# Redesigning a nanobody, one variant at a time

The target is an integration host factor-like helix-two turn-helix domain-containing protein from an Acidimicrobiales bacterium.

Target sequence: MQTSGEREAAYAHIAAVRSSWAGYKQRVIDGDLSYDEIFVIADEDPVLATMKLLPLIESIPEVGKVRSRRALEGCGIGEAVTVADVKGHDRAALRSALELGSE

Starting nanobody, numbered sequentially: DVQLQESGGGSVQAGGSLTLSCTASGLIVNDTALGWYRQAPGKERELIATILGDRLIFYKDSVQGRFIITRDNTGDNTKSTVTLQMNRLKPEDTAVYYCNTVDVDTFTFTWGQGTRVTVSS

Computed backbone of the complex, before any changes:
Amino acid sequence: MQTSGEREAAYAHIAAVRSSWAGYKQRVIDGDLSYDEIFVIADEDPVLATMKLLPLIESIPEVGKVRSRRALEGCGIGEAVTVADVKGHDRAALRSALELGSE
Amino acid sequence: DVQLQESGGGSVQAGGSLTLSCTASGLIVNDTALGWYRQAPGKERELIATILGDRLIFYKDSVQGRFIITRDNTGDNTKSTVTLQMNRLKPEDTAVYYCNTVDVDTFTFTWGQGTRVTVSS
């Protein structure tokens, strides 16, 4: 078992990453980060690149949890994929399956 | 449960290099940060470097530019090998180095047995 100091140091690093992920999720909820922008930003920000995709797409205001999961299943994309795991052709297929308009 | 196997370490003169290796199994790659901590005699264990997934890397300031962490994941995403290349070693790098995994969702930690590194002047 690790000491209190060791746990705090490890938690601080991971907690900072999770805080950044929560920030990205909130921007999607608020309509301040679009589906297409997620992938553009992730090319330059490894924090977003390593975030799971499902929490982001289910937070898009007109989408929600059920449509998100159906869209992933219909595209053959696992629920544990990160933003970085999704290739360009899958991005387009998923966009269509989520019933997003032209962006 | 995650299982860790560590290798590498030993003694080297200041300015030298060593490579540490750690293979972790029983994990989900996208859920797990792998890394290295070290503990010098009489000091608390300190975080040296971590990598989450295949690209999100952190280094402690005192080793940045000298140490390089890399991670090789198996195709089934249940096994990883993390390597720490330690260059331009200094006597103050002398410590026991521990491979470590952290599941980012559960905050579950797994520690290796430790690998001794000695840097002589």

All structures and binding effects here are model predictions, and none is an experimental finding.

## 1. Arg55Glu and Asp105Gln

Is it true that this variant and the starting nanobody bind about equally? No, its predicted binding is far worse. In the parent sequence, CDR2 residue Arg55 rests against the target's Thr50, while CDR3 residue Asp105 grazes target Arg18 and Lys52. Losing a negative charge beside two basic residues may hurt, but the variant cannot be placed reliably, so the cause is uncertain.

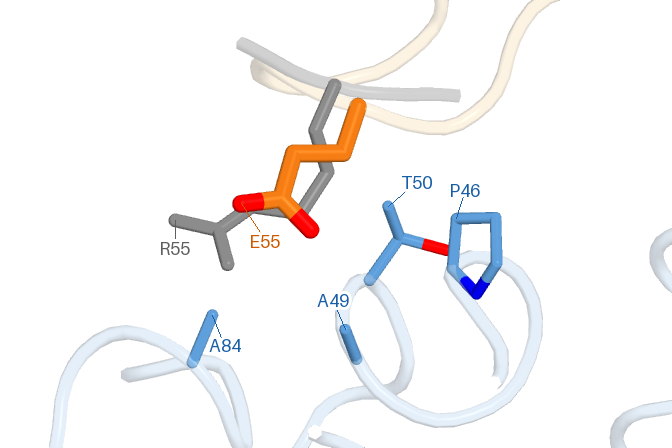
Arg55Glu near target Pro46 and Thr50, with the old side chain gray, the new one orange and target residues blue. In every panel, a dashed line is a polar contact in that particular model; some don't hold up in repeat predictions, and the text doesn't count them.

## 2. Leu52Glu and Leu56Arg

Would you expect these replacements to enhance affinity, reduce it or leave it alone? They are predicted to reduce it sharply. In CDR2, Leu52 lies against the target's Trp21, and Leu56 covers its Val17, Pro46 and Val47. No dependable binding geometry emerges, plausibly because burying charges against this nonpolar patch is costly.

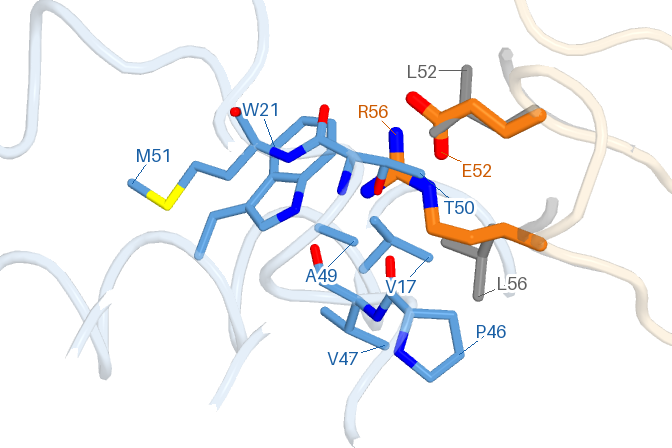
Leu52Glu and Leu56Arg overlaid on the parent's pose, near target Val17, Trp21, Pro46 and Val47.

## 3. Asn30Arg and Phe109Met

Does this pair undermine what the parent sequence does well? No, predicted binding keeps pace. In CDR1, Asn30 hydrogen-bonds to the target's Asp85 and Ala80 backbone. Arginine keeps the backbone bond, forms a salt bridge with Asp85 and adds packing nearby. In CDR3, Met109 retains phenylalanine's contact with target Ala10 but loses Tyr11. The effects may cancel, and the parent stays unchanged.

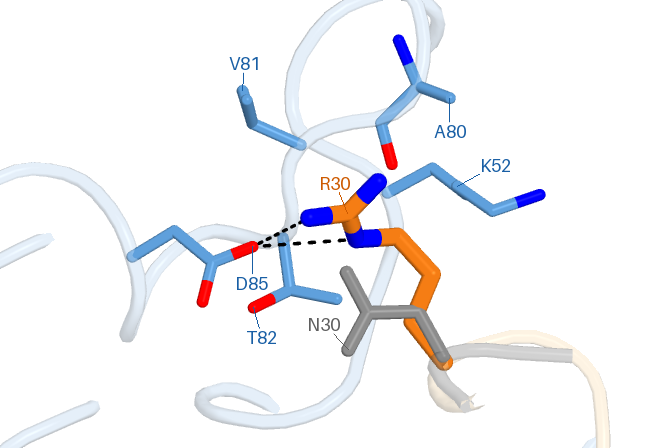
Asn30Arg beside target Ala80, Thr82 and Asp85.

## 4. Val102Met and Phe109Met

Is this variant a tighter or looser binder than the parent sequence? Tighter, the model predicts. In CDR3, Val102 hardly reaches the target's Ile14, whereas the longer methionine packs against both Ala10 and Ile14. Met109 only brushes target Arg7 and Ala10. Filling space at 102 is a plausible explanation, though neither replacement is tried alone and other contacts shift, including a lost hydrogen bond from binder Thr50 to target His13. Both replacements carry forward.

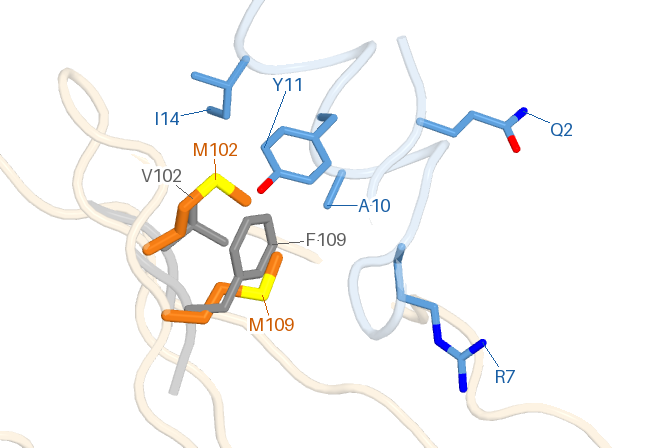
Val102Met and Phe109Met against target Arg7, Ala10, Tyr11 and Ile14.

## 5. Leu56Val and Phe58Tyr

Do this variant and the new parent sequence bind about equally? No, the variant is predicted to bind better. Val56 gives up the target's Val17 but still covers Pro46, Val47 and Thr50. Also in CDR2, Tyr58 keeps a ring against target His13 and extends to Ala9. Framework Arg45 gains a salt bridge with target Glu6. The improvement may reflect a better overall fit, and both replacements are kept.

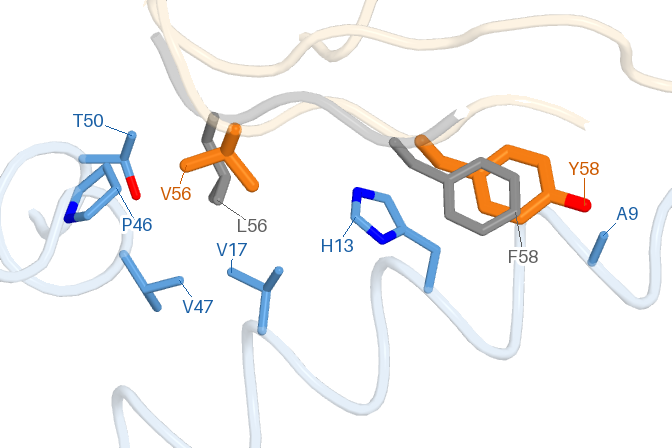
Leu56Val and Phe58Tyr among target Ala9, His13, Pro46, Val47 and Thr50.

## 6. Tyr58Asn and Met102Phe

Does this pair raise, lower or preserve affinity? It lowers predicted affinity greatly. Asn58 gains a hydrogen bond to the target's His13 but loses Ala9. Met102 touches target Ala10, Tyr11 and Ile14 in the current parent, and the rigid phenylalanine misses Tyr11. Binder Leu47 and Leu52 also lose contacts, suggesting that a new hydrogen bond cannot make up for poorer packing.

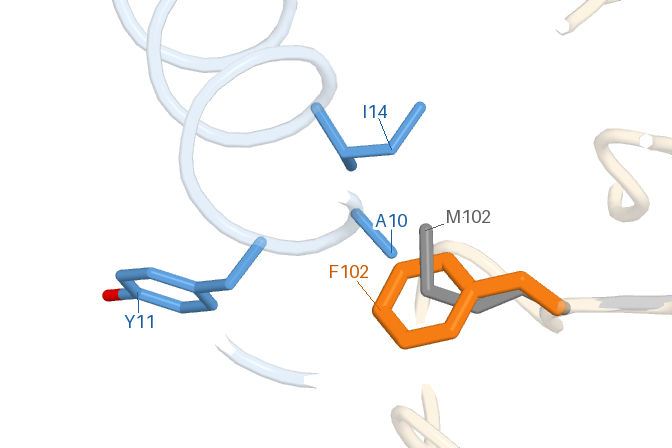
Met102Phe beside target Ala10, Tyr11 and Ile14.

## 7. Gly53Phe and Met102Asn

Do these replacements erode the parent sequence's strengths? Yes, predicted binding falls steeply. Gly53 in CDR2 just skims the target's Thr50, and a bulky ring might crowd the loop. Asn102 brings a short polar amide to the largely nonpolar surface that methionine covers. Either could be responsible, since the model finds no convincing pose.

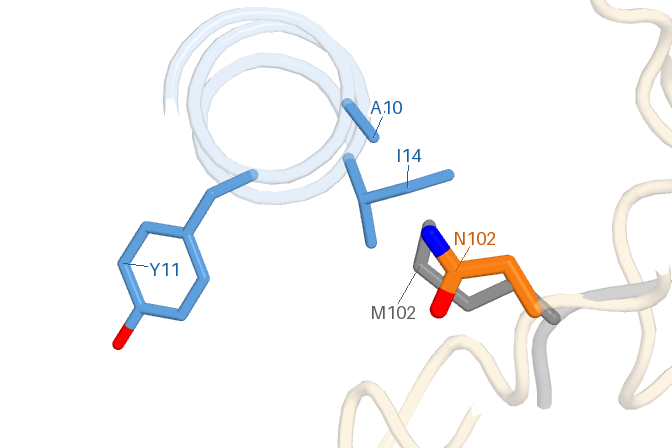
Met102Asn near target Ala10, Tyr11 and Ile14.

## 8. Asp31Asn and Phe107Gln

Should this variant hold the target more tightly or more loosely? Far more loosely, by prediction. In CDR1, the salt bridge from Asp31 to target Lys52 becomes a hydrogen bond. In CDR3, Phe107 spans the target's Tyr11, Ile14 and Arg18, but glutamine reaches only Tyr11. Weaker charge attraction and less nonpolar coverage may both contribute.

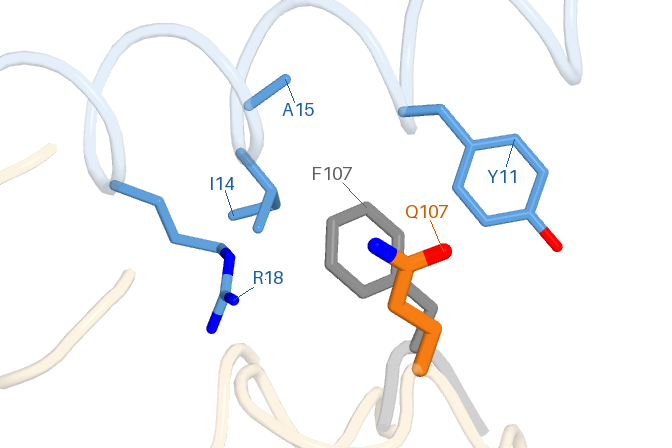
Phe107Gln beside target Tyr11, Ile14 and Arg18.

## 9. Leu52Ala and Phe107Leu

Would it be fair to say this variant matches the parent sequence? No, it is expected to bind far worse. Leu52 sits against the target's Trp21 and Thr50, while Phe107 covers Tyr11, Ile14 and Arg18. Both replacements are nonpolar but smaller, so size and shape probably matter at one or both sites. The new contacts cannot be modelled with confidence.

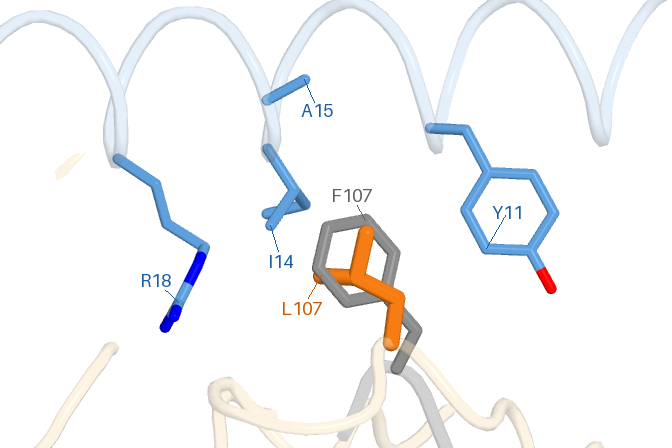
Phe107Leu near target Tyr11, Ile14 and Arg18.

## 10. Val56Ile and Tyr58Ser

Is this pair helpful, harmful or neutral for affinity? Very harmful, according to the prediction. Isoleucine adds one carbon where Val56 meets the target's Pro46, Val47 and Thr50. Serine removes the ring lying against target Ala9 and His13. Since the earlier Leu56 was accommodated, ring loss seems the likelier cause, but there is no trustworthy pose to check.

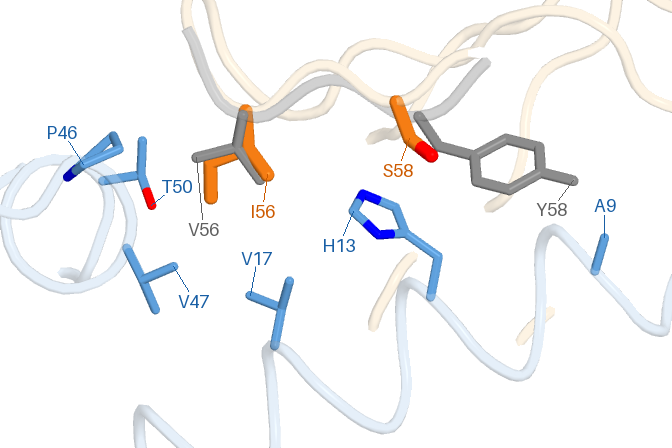
Val56Ile and Tyr58Ser near target Ala9, His13, Pro46, Val47 and Thr50.

## 11. Ala33Arg and Tyr58Phe

Does this variant undercut the parent sequence's hold on the target? Yes, predicted binding is much weaker. Ala33 in CDR1 lightly touches the target's Ile14, while arginine hydrogen-bonds to the Ala10 backbone. Phe58 keeps target His13 but loses Ala9, and binder Leu47 and Met109 lose contacts too. Phenylalanine served at 58 in earlier parents, so the large, charged Arg33 may be the greater disturbance.

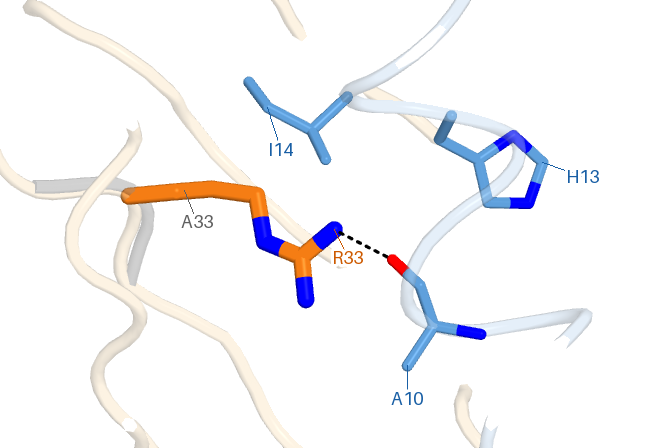
Ala33Arg beside target Ala10, His13 and Ile14.

## 12. Ile57Glu and Met102Ala

Is binding tighter or looser with these replacements? The model predicts it to be far looser and settles on no clear pose. Ile57 in CDR2 scarcely meets the target's His13, so its contacts say little about glutamate's effect. Alanine at 102 is probably too short to cover target Ala10, Tyr11 and Ile14 as methionine does.

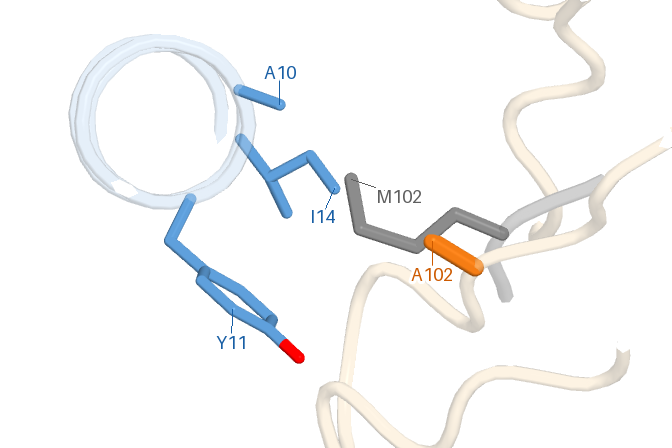
Met102Ala near target Ala10, Tyr11 and Ile14.

## 13. Val104Pro and Phe107Val

Are this variant and the parent sequence about equal as binders? No, the variant's predicted binding is far poorer. In CDR3, Val104 nestles against the target's Ile14 and Trp21, and its backbone hydrogen-bonds to Arg18. Proline could distort that backbone, while valine at 107 offers much less surface than phenylalanine. With the pose uncertain, both explanations remain tentative.

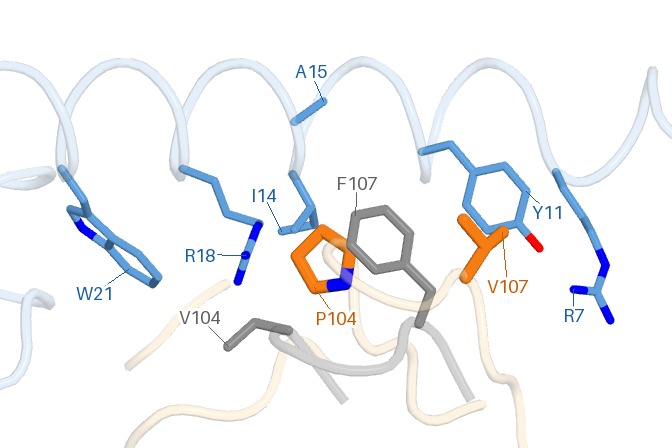
Val104Pro and Phe107Val overlaid on the parent's pose, near target Tyr11, Ile14, Arg18 and Trp21.

## 14. Asp31Thr and Tyr58Arg

Will affinity rise, fall or hold steady with this pair? It is predicted to fall a long way. Thr31 still touches the target's Lys52 but cannot form a salt bridge. Arg58 stays against target His13 and loses Ala9. Mere contact seems insufficient, and the missing charge, the missing ring or both may matter.

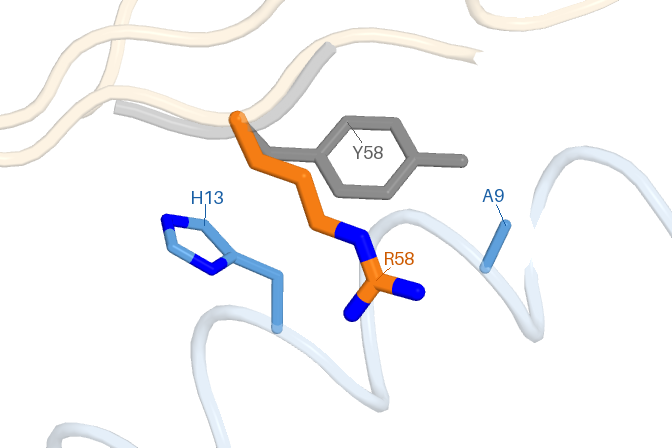
Tyr58Arg beside target Ala9 and His13.

## 15. Ile28Asn and Met102Leu

Do these replacements undermine what the parent sequence achieves? No, they build on it, improving predicted binding. Ile28 in CDR1 has no consistent target contact, and asparagine only grazes the target's Ala80. Leu102 covers the same target residues as methionine: Ala10, Tyr11 and Ile14. Leucine's lower flexibility may help, but the contacts do not explain the gain. Both replacements carry forward.

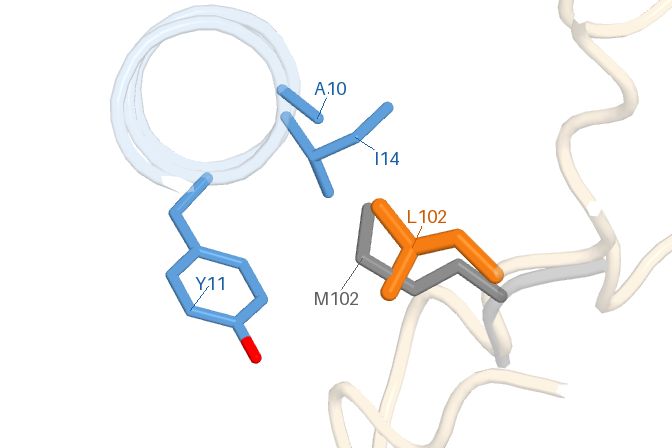
Met102Leu against target Ala10, Tyr11 and Ile14.

## 16. Asp31Glu and Leu102Tyr

Compared with the updated parent sequence, does this variant bind more tightly or more loosely? Much more loosely, in the model. Glutamate preserves the charge that pairs Asp31 with target Lys52 but lengthens its reach. Tyrosine may be too bulky for leucine's place against target Ala10, Tyr11 and Ile14. No reliable pose is available to distinguish these possibilities.

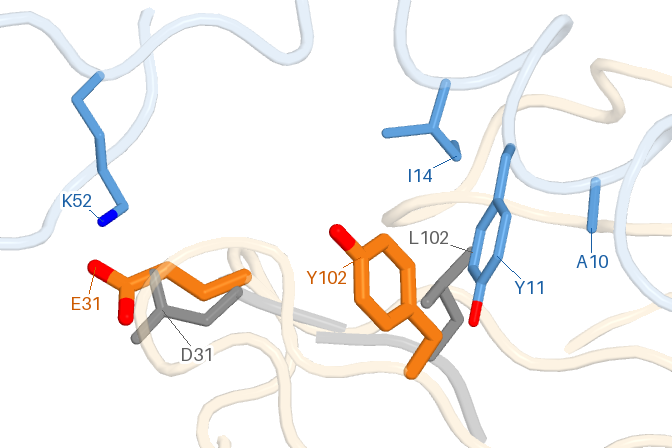
Asp31Glu and Leu102Tyr overlaid on the parent's pose, near target Ala10, Tyr11, Ile14 and Lys52.

## What this target wants from a binder

The best design is variant 15, which carries Ile28Asn, Leu56Val, Phe58Tyr, Val102Leu and Phe109Met. It is predicted to bind far better than the starting nanobody, with a confidently modelled interface.

Final sequence: DVQLQESGGGSVQAGGSLTLSCTASGLNVNDTALGWYRQAPGKERELIATILGDRVIYYKDSVQGRFIITRDNTGDNTKSTVTLQMNRLKPEDTAVYYCNTLDVDTFTMTWGQGTRVTVSS

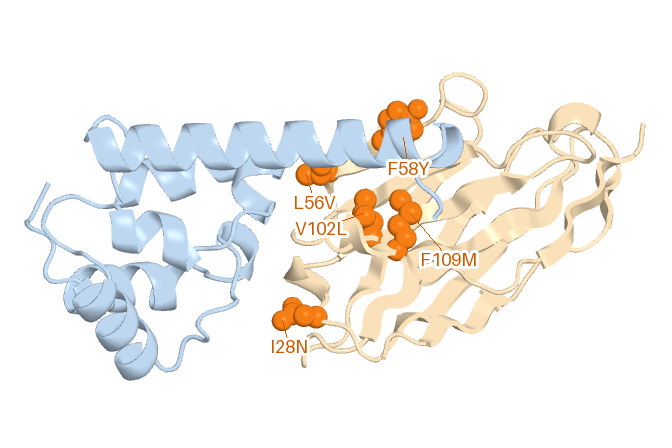
The final complex, with the target pale blue, the binder pale orange and side chains that differ from the start as orange spheres.

The predictions favor close nonpolar coverage of the target's helix from Ala10 to Trp21. In CDR3, that means a medium-sized, nonaromatic side chain such as leucine or methionine at 102, valine at 104 and phenylalanine at 107, with methionine accepted at 109. In CDR2, they favor leucine at 52 against target Trp21, valine at 56 against target Pro46 and Val47, and an aromatic ring, preferably tyrosine, at 58 against target His13.

Around this core, the favored design pairs binder Asp31 with target Lys52, binder Asp105 with target Arg18, and binder Arg45 with target Glu6. Its Asn30 hydrogen-bonds to target Ala80 and Asp85.

Because every replacement comes paired with another, lessons about single positions are inferences. The predictions argue against charges at binder positions 52 and 56, smaller side chains at 52 and 107, ring loss at 58, bulk at 33 or 53, proline at 104, replacing Asp31, and tiny, polar or aromatic residues at 102.